Editing a nanobody against a Parcubacteria sigma factor domain protein

The surface this nanobody covers is a group of helices and adjoining loops, rich in arginine and lysine, with some acidic and nonpolar side chains among them. It belongs to an RNA polymerase sigma factor 70 region 4 type 2 domain-containing protein from the Parcubacteria group, and the sequence shown may be one domain of that protein. All structures and binding effects here are computed, and none is measured.

Target sequence: MLQEEKVRKIVRLYVQEHLSMAQIAARLDISATTVQSYLIRGGIKRRTISEGVYQSYHSRFHKQAFVLKKKLTRAEFKLKVAGVMLYWGEGAKGHGSVRFANSDPDMIRLFLRFLREICGVDEKRITAIVHYYPDHNLHFLQDFWSKRTGIPLVRFYKPHMHTGRTGSYKTKSRHGTLAVNYCDKKLLGQILEWIQEYRK

Starting nanobody sequence: EVQLVESGGGLVQAGGSLRLSCAASGFTVSRKLMTWYRQAPGKEREWVAAIYSRGSTMYADSVKGRFTISRDNSKNTVYLQMNSLKPEDTAVYYCNVQLSDEDFRFTDYWGQGTQVTVSS

Numbering runs sequentially along each chain, without an antibody numbering scheme. CDR1, CDR2 and CDR3 are the nanobody's binding loops, and every edit is to the nanobody. Each design is built from the current lead and compared with it, beginning with the starting sequence.

1. Ser53→Thr in CDR2 comes with Gln98→Asn in CDR3. Ser53 lies against target Arg116 and hydrogen-bonds to its backbone, while Gln98 bonds to the backbone of target Arg148. The modelled interface deteriorates sharply. No reliable bound arrangement emerges, so there are no new contacts to read. An added methyl group or a shorter amide might disturb those bonds in this pose.

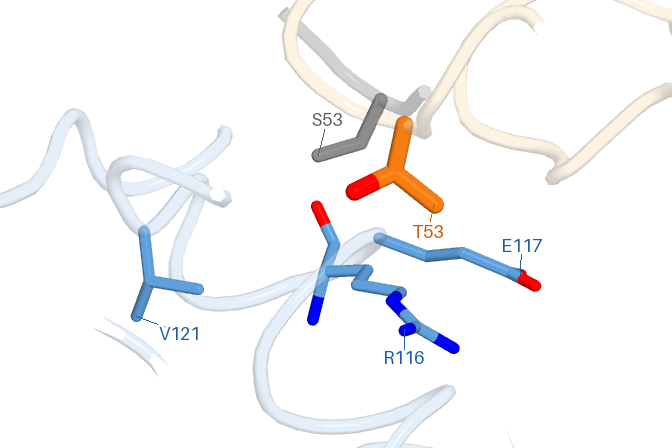
Ser53→Thr overlaid on the earlier pose near target Arg116, Glu117 and Val121, with the old side chain gray, the new one orange and target residues blue. Each close-up shows one of several predicted models, with close polar atoms joined by dashes; a bond that most other predictions lack is treated as absent in the text.

2. Leu33→Phe in CDR1 is paired with Arg54→Leu in CDR2. Leu33 only grazes target Arg116, Thr149 and Gly150. Arg54 rests against target Gly120 and Val121 and hydrogen-bonds to the backbone of Gln64 and Gly120. The pair is predicted to impair binding severely, leaving the nanobody's position uncertain. Leucine has no side-chain hydrogen-bond donor, a plausible cause, though the bulkier phenylalanine may contribute.

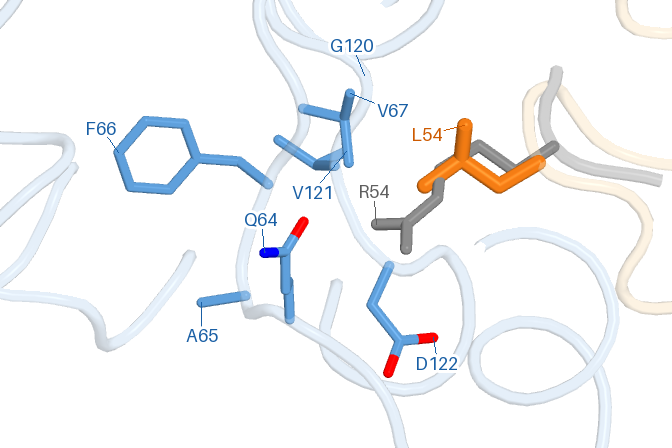
Arg54→Leu near target Gln64, Gly120 and Val121.

3. Two CDR2 neighbours change, Tyr52→Lys and Ser53→Tyr. Tyr52 leans on target Glu123 and hydrogen-bonds to the Gly150 backbone, and Ser53 holds the backbone of target Arg116. The result is a far poorer modelled interface, with no dependable pose. Lysine probably suits this largely basic surface badly, and a ring may not fit where serine sits.

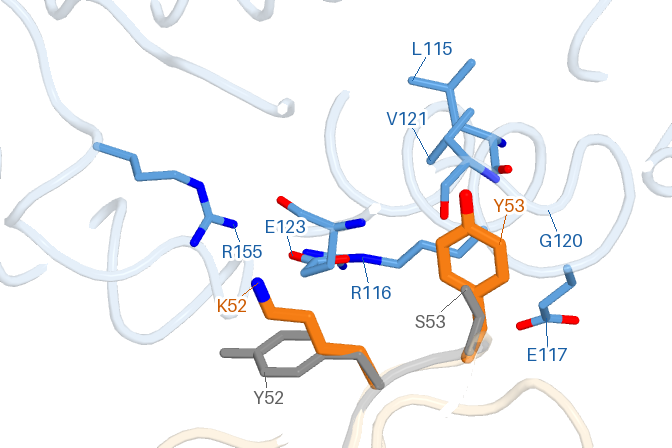
Tyr52→Lys and Ser53→Tyr overlaid on the earlier pose beside target Arg116, Glu123 and Arg155.

4. Arg31→Gly in CDR1 accompanies Gln98→Asn. Arg31 touches target Lys69 and Glu117 and hydrogen-bonds to the backbone of Val67 and Glu117, while Gln98 reaches the target's Arg148 backbone. Predicted binding is greatly impaired, and the complex does not settle. Perhaps weakening both ends of the contact surface, with nothing gained in return, is too much.

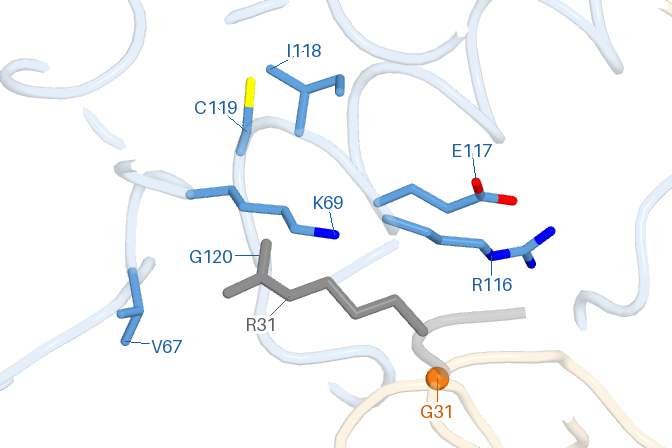
Arg31→Gly near target Val67, Lys69 and Glu117.

5. Leu33→Ile joins Asp108→Glu in CDR3. Leu33 is in marginal contact with the target, whereas Asp108 forms a salt bridge with target Arg109. The modelled interface deteriorates badly, and no trustworthy placement is found. Both edits preserve chemical character, so shape may be the issue: isoleucine branches nearer the backbone, and glutamate holds its charge farther out.

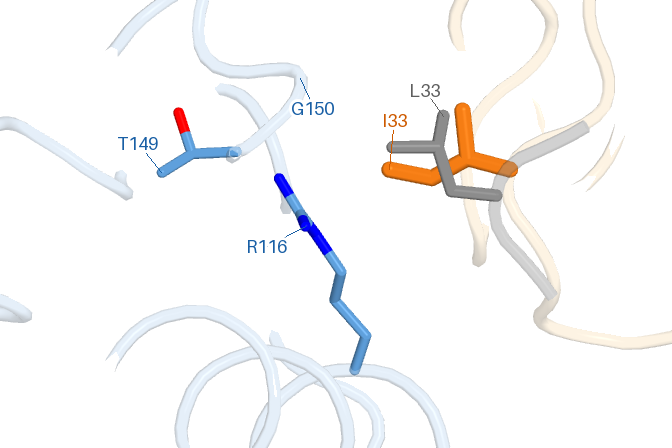
Leu33→Ile beside target Arg116, Thr149 and Gly150.

6. Tyr52→Leu is combined with Ser100→Tyr in CDR3. Tyr52 contacts target Glu123 and Gly150, and Ser100 hydrogen-bonds to target Arg113. Together the edits are predicted to impair binding heavily, and the pose becomes unclear. Leucine lacks tyrosine's ring and hydroxyl, while tyrosine at 100 probably carries its hydroxyl too far out to stand in for serine.

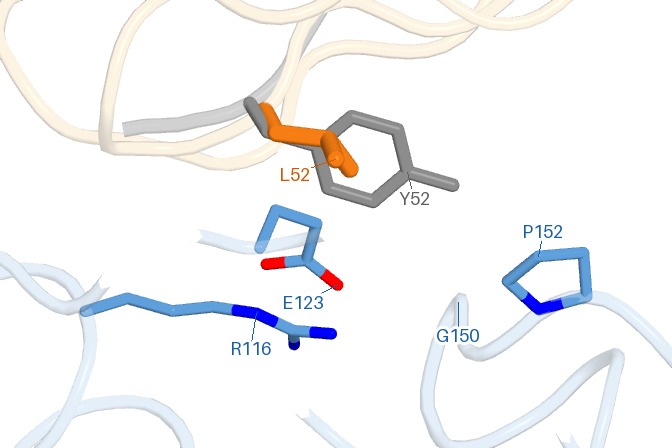
Tyr52→Leu overlaid on the earlier pose near target Glu123, Gly150 and Pro152.

7. The edits are Lys32→Arg in CDR1 and Ser56→Asn in CDR2. Lys32 lies along target Glu117 in a salt bridge, and Ser56 just brushes target Glu123. A large deterioration of the modelled interface follows, with no convincing docked form. Since the charge is kept and the serine contributes little, the contacts do not explain this result.

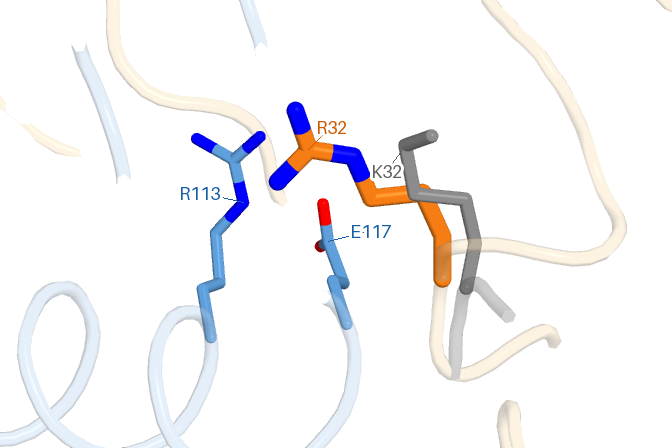
Lys32→Arg overlaid on the earlier pose beside target Arg113 and Glu117.

8. Val29→Ile in CDR1 is tried with Ser53→Thr. Val29 has no consistent contact with the target, and Ser53 bonds to the target's Arg116 backbone. Again the edits are predicted to impair binding strongly, and the nanobody cannot be placed reliably. Sharing threonine with design 1 suggests that it fits the starting pose poorly, although isoleucine could also reshape CDR1.

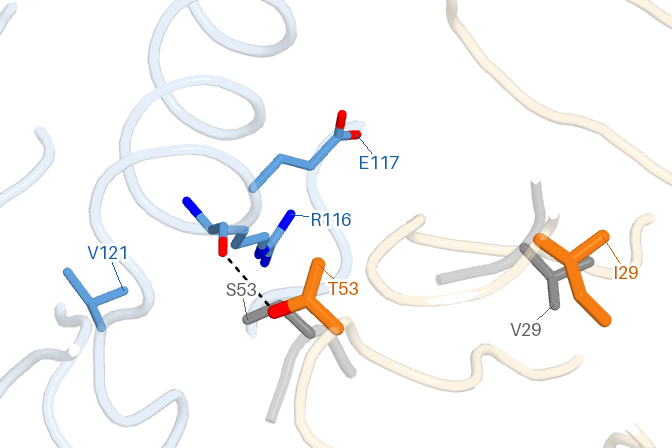
The Ser53→Thr and Val29→Ile design, with target Arg116, Glu117 and Val121 drawn.

9. Arg31→Gly is paired with Met58→Glu in CDR2. Arg31 engages target Val67, Lys69 and Glu117, and Met58 rests on target Pro152. The modelled interface improves greatly, and this design becomes the current lead, carrying both edits forward. Gly31 makes no lasting contact, but Glu58 lies against target Lys124 and forms a salt bridge with Arg155. The pose shifts: framework Tyr37 and Trp47 meet target Lys147 and Pro152 respectively, and Arg54 bonds to the target's Val67 backbone. Lys32 no longer lies against target Glu117, and Tyr52 and Ser53 lose their bonds to the target backbone. An acid between basic target residues is an attractive explanation, especially as Gly31 did not rescue design 4, but neither edit is tested alone.

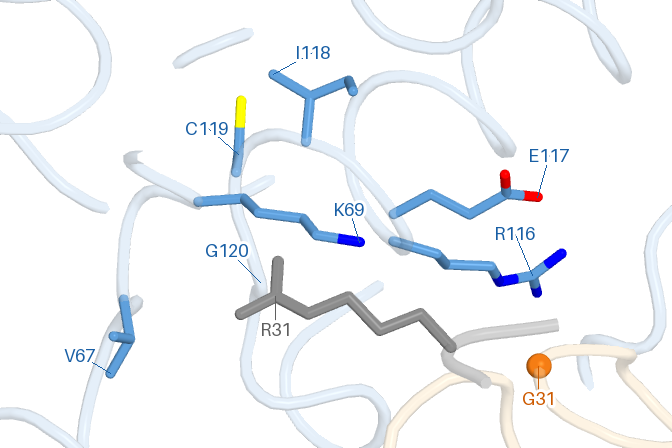
Arg31→Gly with target Val67, Lys69, Arg116 and Glu117.

10. Tyr52→Arg and Arg54→Tyr exchange two CDR2 side chains. In the current lead, Tyr52 touches target Glu123, while Arg54 sits against target Gly120 and bonds to the backbone of Val67, Glu117 and Ile118. The exchange is predicted to impair binding drastically, and no clear pose remains. Tyrosine probably cannot match arginine's spread of hydrogen-bond donors, and Arg52 may be repelled by target Arg116 and Arg155.

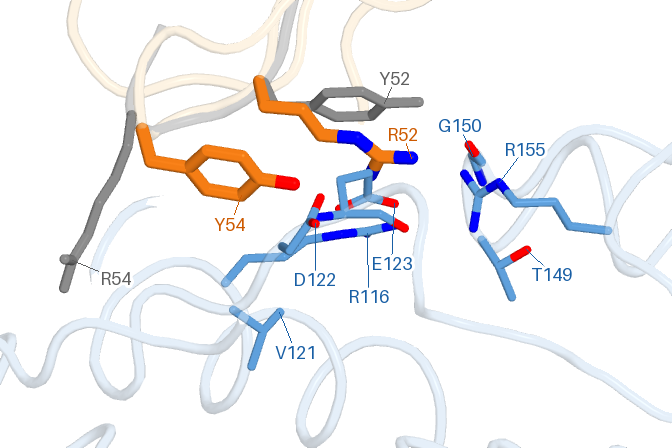
Arg54→Tyr and Tyr52→Arg overlaid on the earlier pose near target Arg116, Val121, Glu123 and Arg155.

11. Ser53→Thr and Gln98→Asn, the pair from design 1, are applied to the current lead. Here Ser53 only skims target Arg116 and Glu117, while Gln98 lies against target Arg148 and bonds to the backbone of Lys147 and Arg148. The edits are predicted to improve binding, and both pass into a new current lead. Thr53 now nestles against target Arg116, Asn98 contacts target Arg109, and the backbone of binder Thr57 bonds to target Lys124. Arg54 gives up its bonds to target Val67, Glu117 and Ile118. With serine's backbone bond already gone, threonine's methyl group may add contact at little cost. The same edits can thus have opposite effects in different backgrounds.

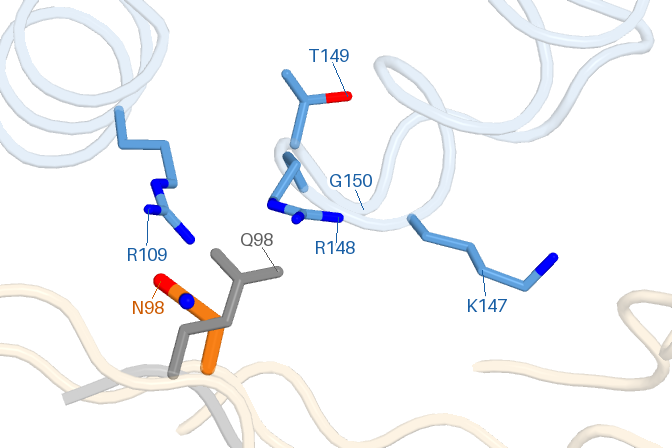
Gln98→Asn among target Arg109, Lys147 and Arg148.

12. Arg54→Ala goes with Glu102→Arg in CDR3. Arg54 now touches target Gly120 and bonds to the backbone of Gly120 and Val121, and the backbone of Glu102 bonds to target Lys78. The modelled interface deteriorates steeply, leaving no credible pose. Alanine cannot supply arginine's bonds, and reversing the charge beside a target lysine probably adds repulsion.

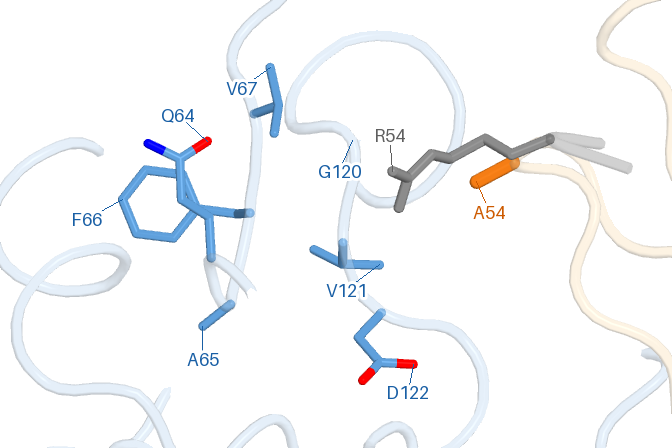
Arg54→Ala near target Val67, Gly120 and Val121.

13. Glu58→Gln is made alongside Asp103→Tyr in CDR3. Glu58 contacts target Lys124 and pairs with Arg155, while Asp103 forms a salt bridge with target Lys78. This design is predicted to impair binding substantially, and its docking is unresolved. Each edit removes a negative charge facing a basic residue, so lost attraction is the likely cause, though the share of each is unknown.

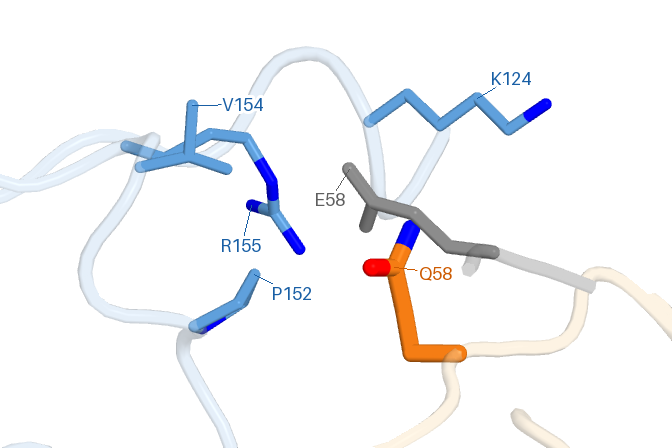
Glu58→Gln beside target Lys124, Pro152 and Arg155.

14. CDR3 receives Glu102→Asp and Phe106→Leu. Glu102 meets target Lys78 through its own backbone, and binder Phe106 is bedded among target Asp106, Arg109, Leu110 and Arg113. The modelled interface becomes much worse, with no well-defined placement. Leucine may fill this site less fully than a flat ring flanked by arginines, and aspartate could alter the loop's shape.

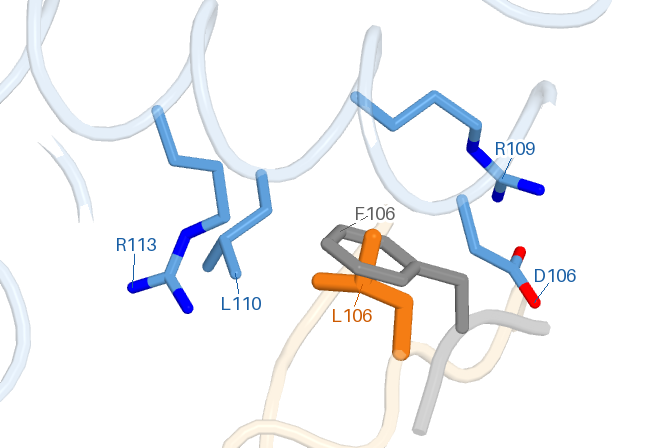
Binder Phe106→Leu among target Asp106, Arg109, Leu110 and Arg113.

15. Thr53→Gly is coupled with Ser100→Thr. Thr53 presses against target Arg116, and Ser100 hydrogen-bonds to target Arg113. Binding is predicted to be severely impaired, and no pose stands out. Glycine removes the side-chain contact and may loosen CDR2. Threonine keeps a hydroxyl at 100, but its methyl group could crowd the bond.

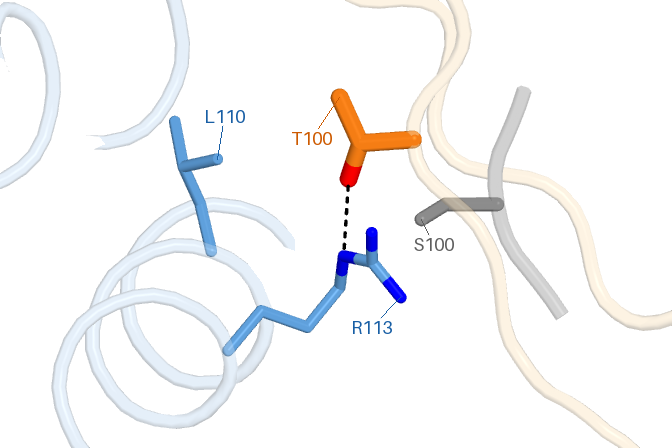
Ser100→Thr next to target Leu110 and Arg113.

16. Glu102→Thr and Asp108→Phe both alter CDR3. Glu102 has its backbone bond to target Lys78, and Asp108 now bridges target Arg109 and Arg148. The modelled interface deteriorates dramatically and yields no reliable contacts. Phenylalanine cannot balance those arginines' charge, and losing a second acid probably weakens the attraction further.

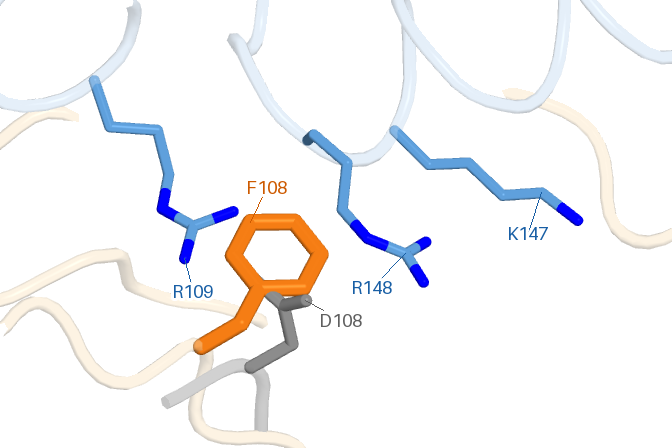
Asp108→Phe near target Arg109, Lys147 and Arg148.

17. Phe106→Ile is combined with Asp108→Tyr. Binder Phe106 occupies the site around target Leu110, and Asp108 pairs with target Arg109 and Arg148. These edits are predicted to impair binding by a wide margin, and the bound arrangement is indeterminate. As in designs 14 and 16, the likely costs are a lost ring at 106 and a lost charge at 108.

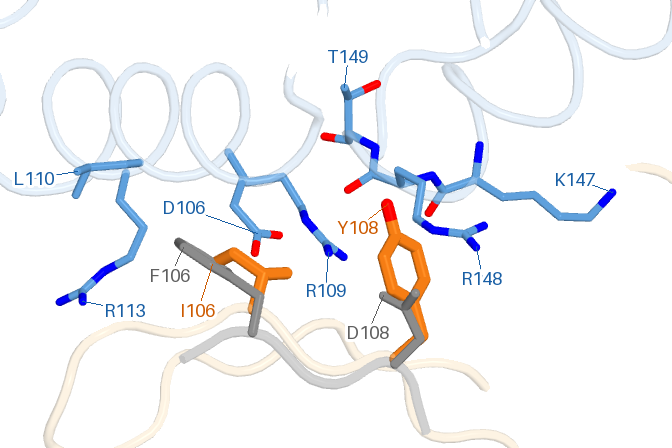
Phe106→Ile and Asp108→Tyr overlaid on the earlier pose near target Arg109, Leu110, Arg113 and Arg148.

18. Arg54→Tyr comes with Glu58→Leu. Arg54 bonds to the backbone of target Gly120 and Val121, and Glu58 engages target Lys124 and Arg155. The modelled interface deteriorates profoundly, without a believable pose. CDR2 gives up both arginine's donors and glutamate's charge, which larger nonpolar surfaces apparently cannot replace.

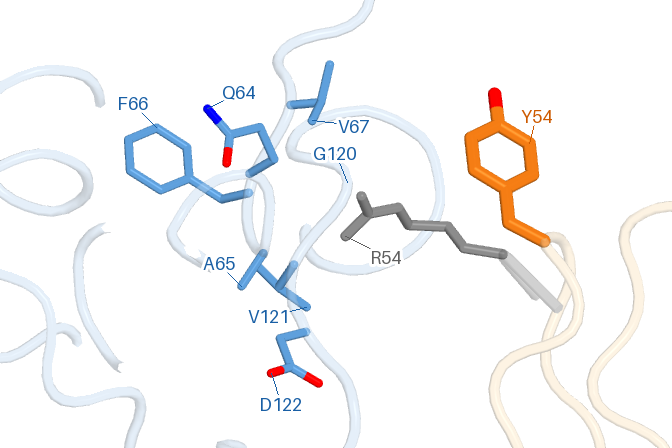
Arg54→Tyr overlaid on the earlier pose near target Val67, Gly120 and Val121.

The best design overall is design 11, carrying Arg31→Gly, Ser53→Thr, Met58→Glu and Gln98→Asn. Its interface is modelled with confidence, and it is predicted to bind far better than the starting nanobody.

Final nanobody sequence: EVQLVESGGGLVQAGGSLRLSCAASGFTVSGKLMTWYRQAPGKEREWVAAIYTRGSTEYADSVKGRFTISRDNSKNTVYLQMNSLKPEDTAVYYCNVNLSDEDFRFTDYWGQGTQVTVSS

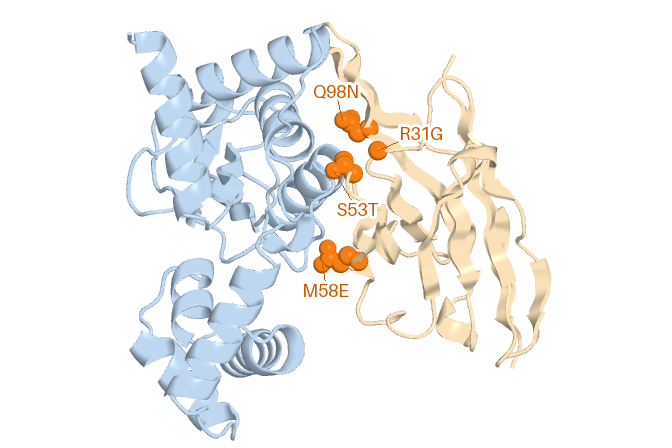
The whole final complex, with the target pale blue, the binder pale orange and side chains that differ from the start shown as orange spheres.

The predictions favor a binder that answers this basic surface with well-placed acids: Glu58 facing target Lys124 and Arg155, Asp103 facing Lys78, and Asp108 between Arg109 and Arg148. They also favor aromatic rings in CDR3, with Phe104 covering target Lys78, Leu79, Ala82 and Leu110, and binder Phe106 lying between target Arg109 and Arg113. Phe104 is never edited, so its case rests on contacts alone.

In CDR2, the modelled interface uses Tyr52 against target Glu123 and Arg155, and Arg54 as a donor to the backbone of target Gly120 and Val121. Compact polar residues suit the rest: Thr53 at target Arg116, Asn98 at Arg109 and Ser100 at Arg113. Thr53 and Asn98 are favored only together and with Gly31 and Glu58 present. The framework contributes too, with binder Tyr37, Arg45 and Trp110 around target Lys147, Trp47 on Pro152 and Glu44 at His139.

Because edits always come in pairs, lessons about single positions remain inferences. With that caution, the predictions favor keeping the interface acids, Arg54 and the rings at 52 and 106, and avoiding extra bulk at 100 or new positive charge at 52 or 102. Even a conservative edit needs judging in the pose where it will sit.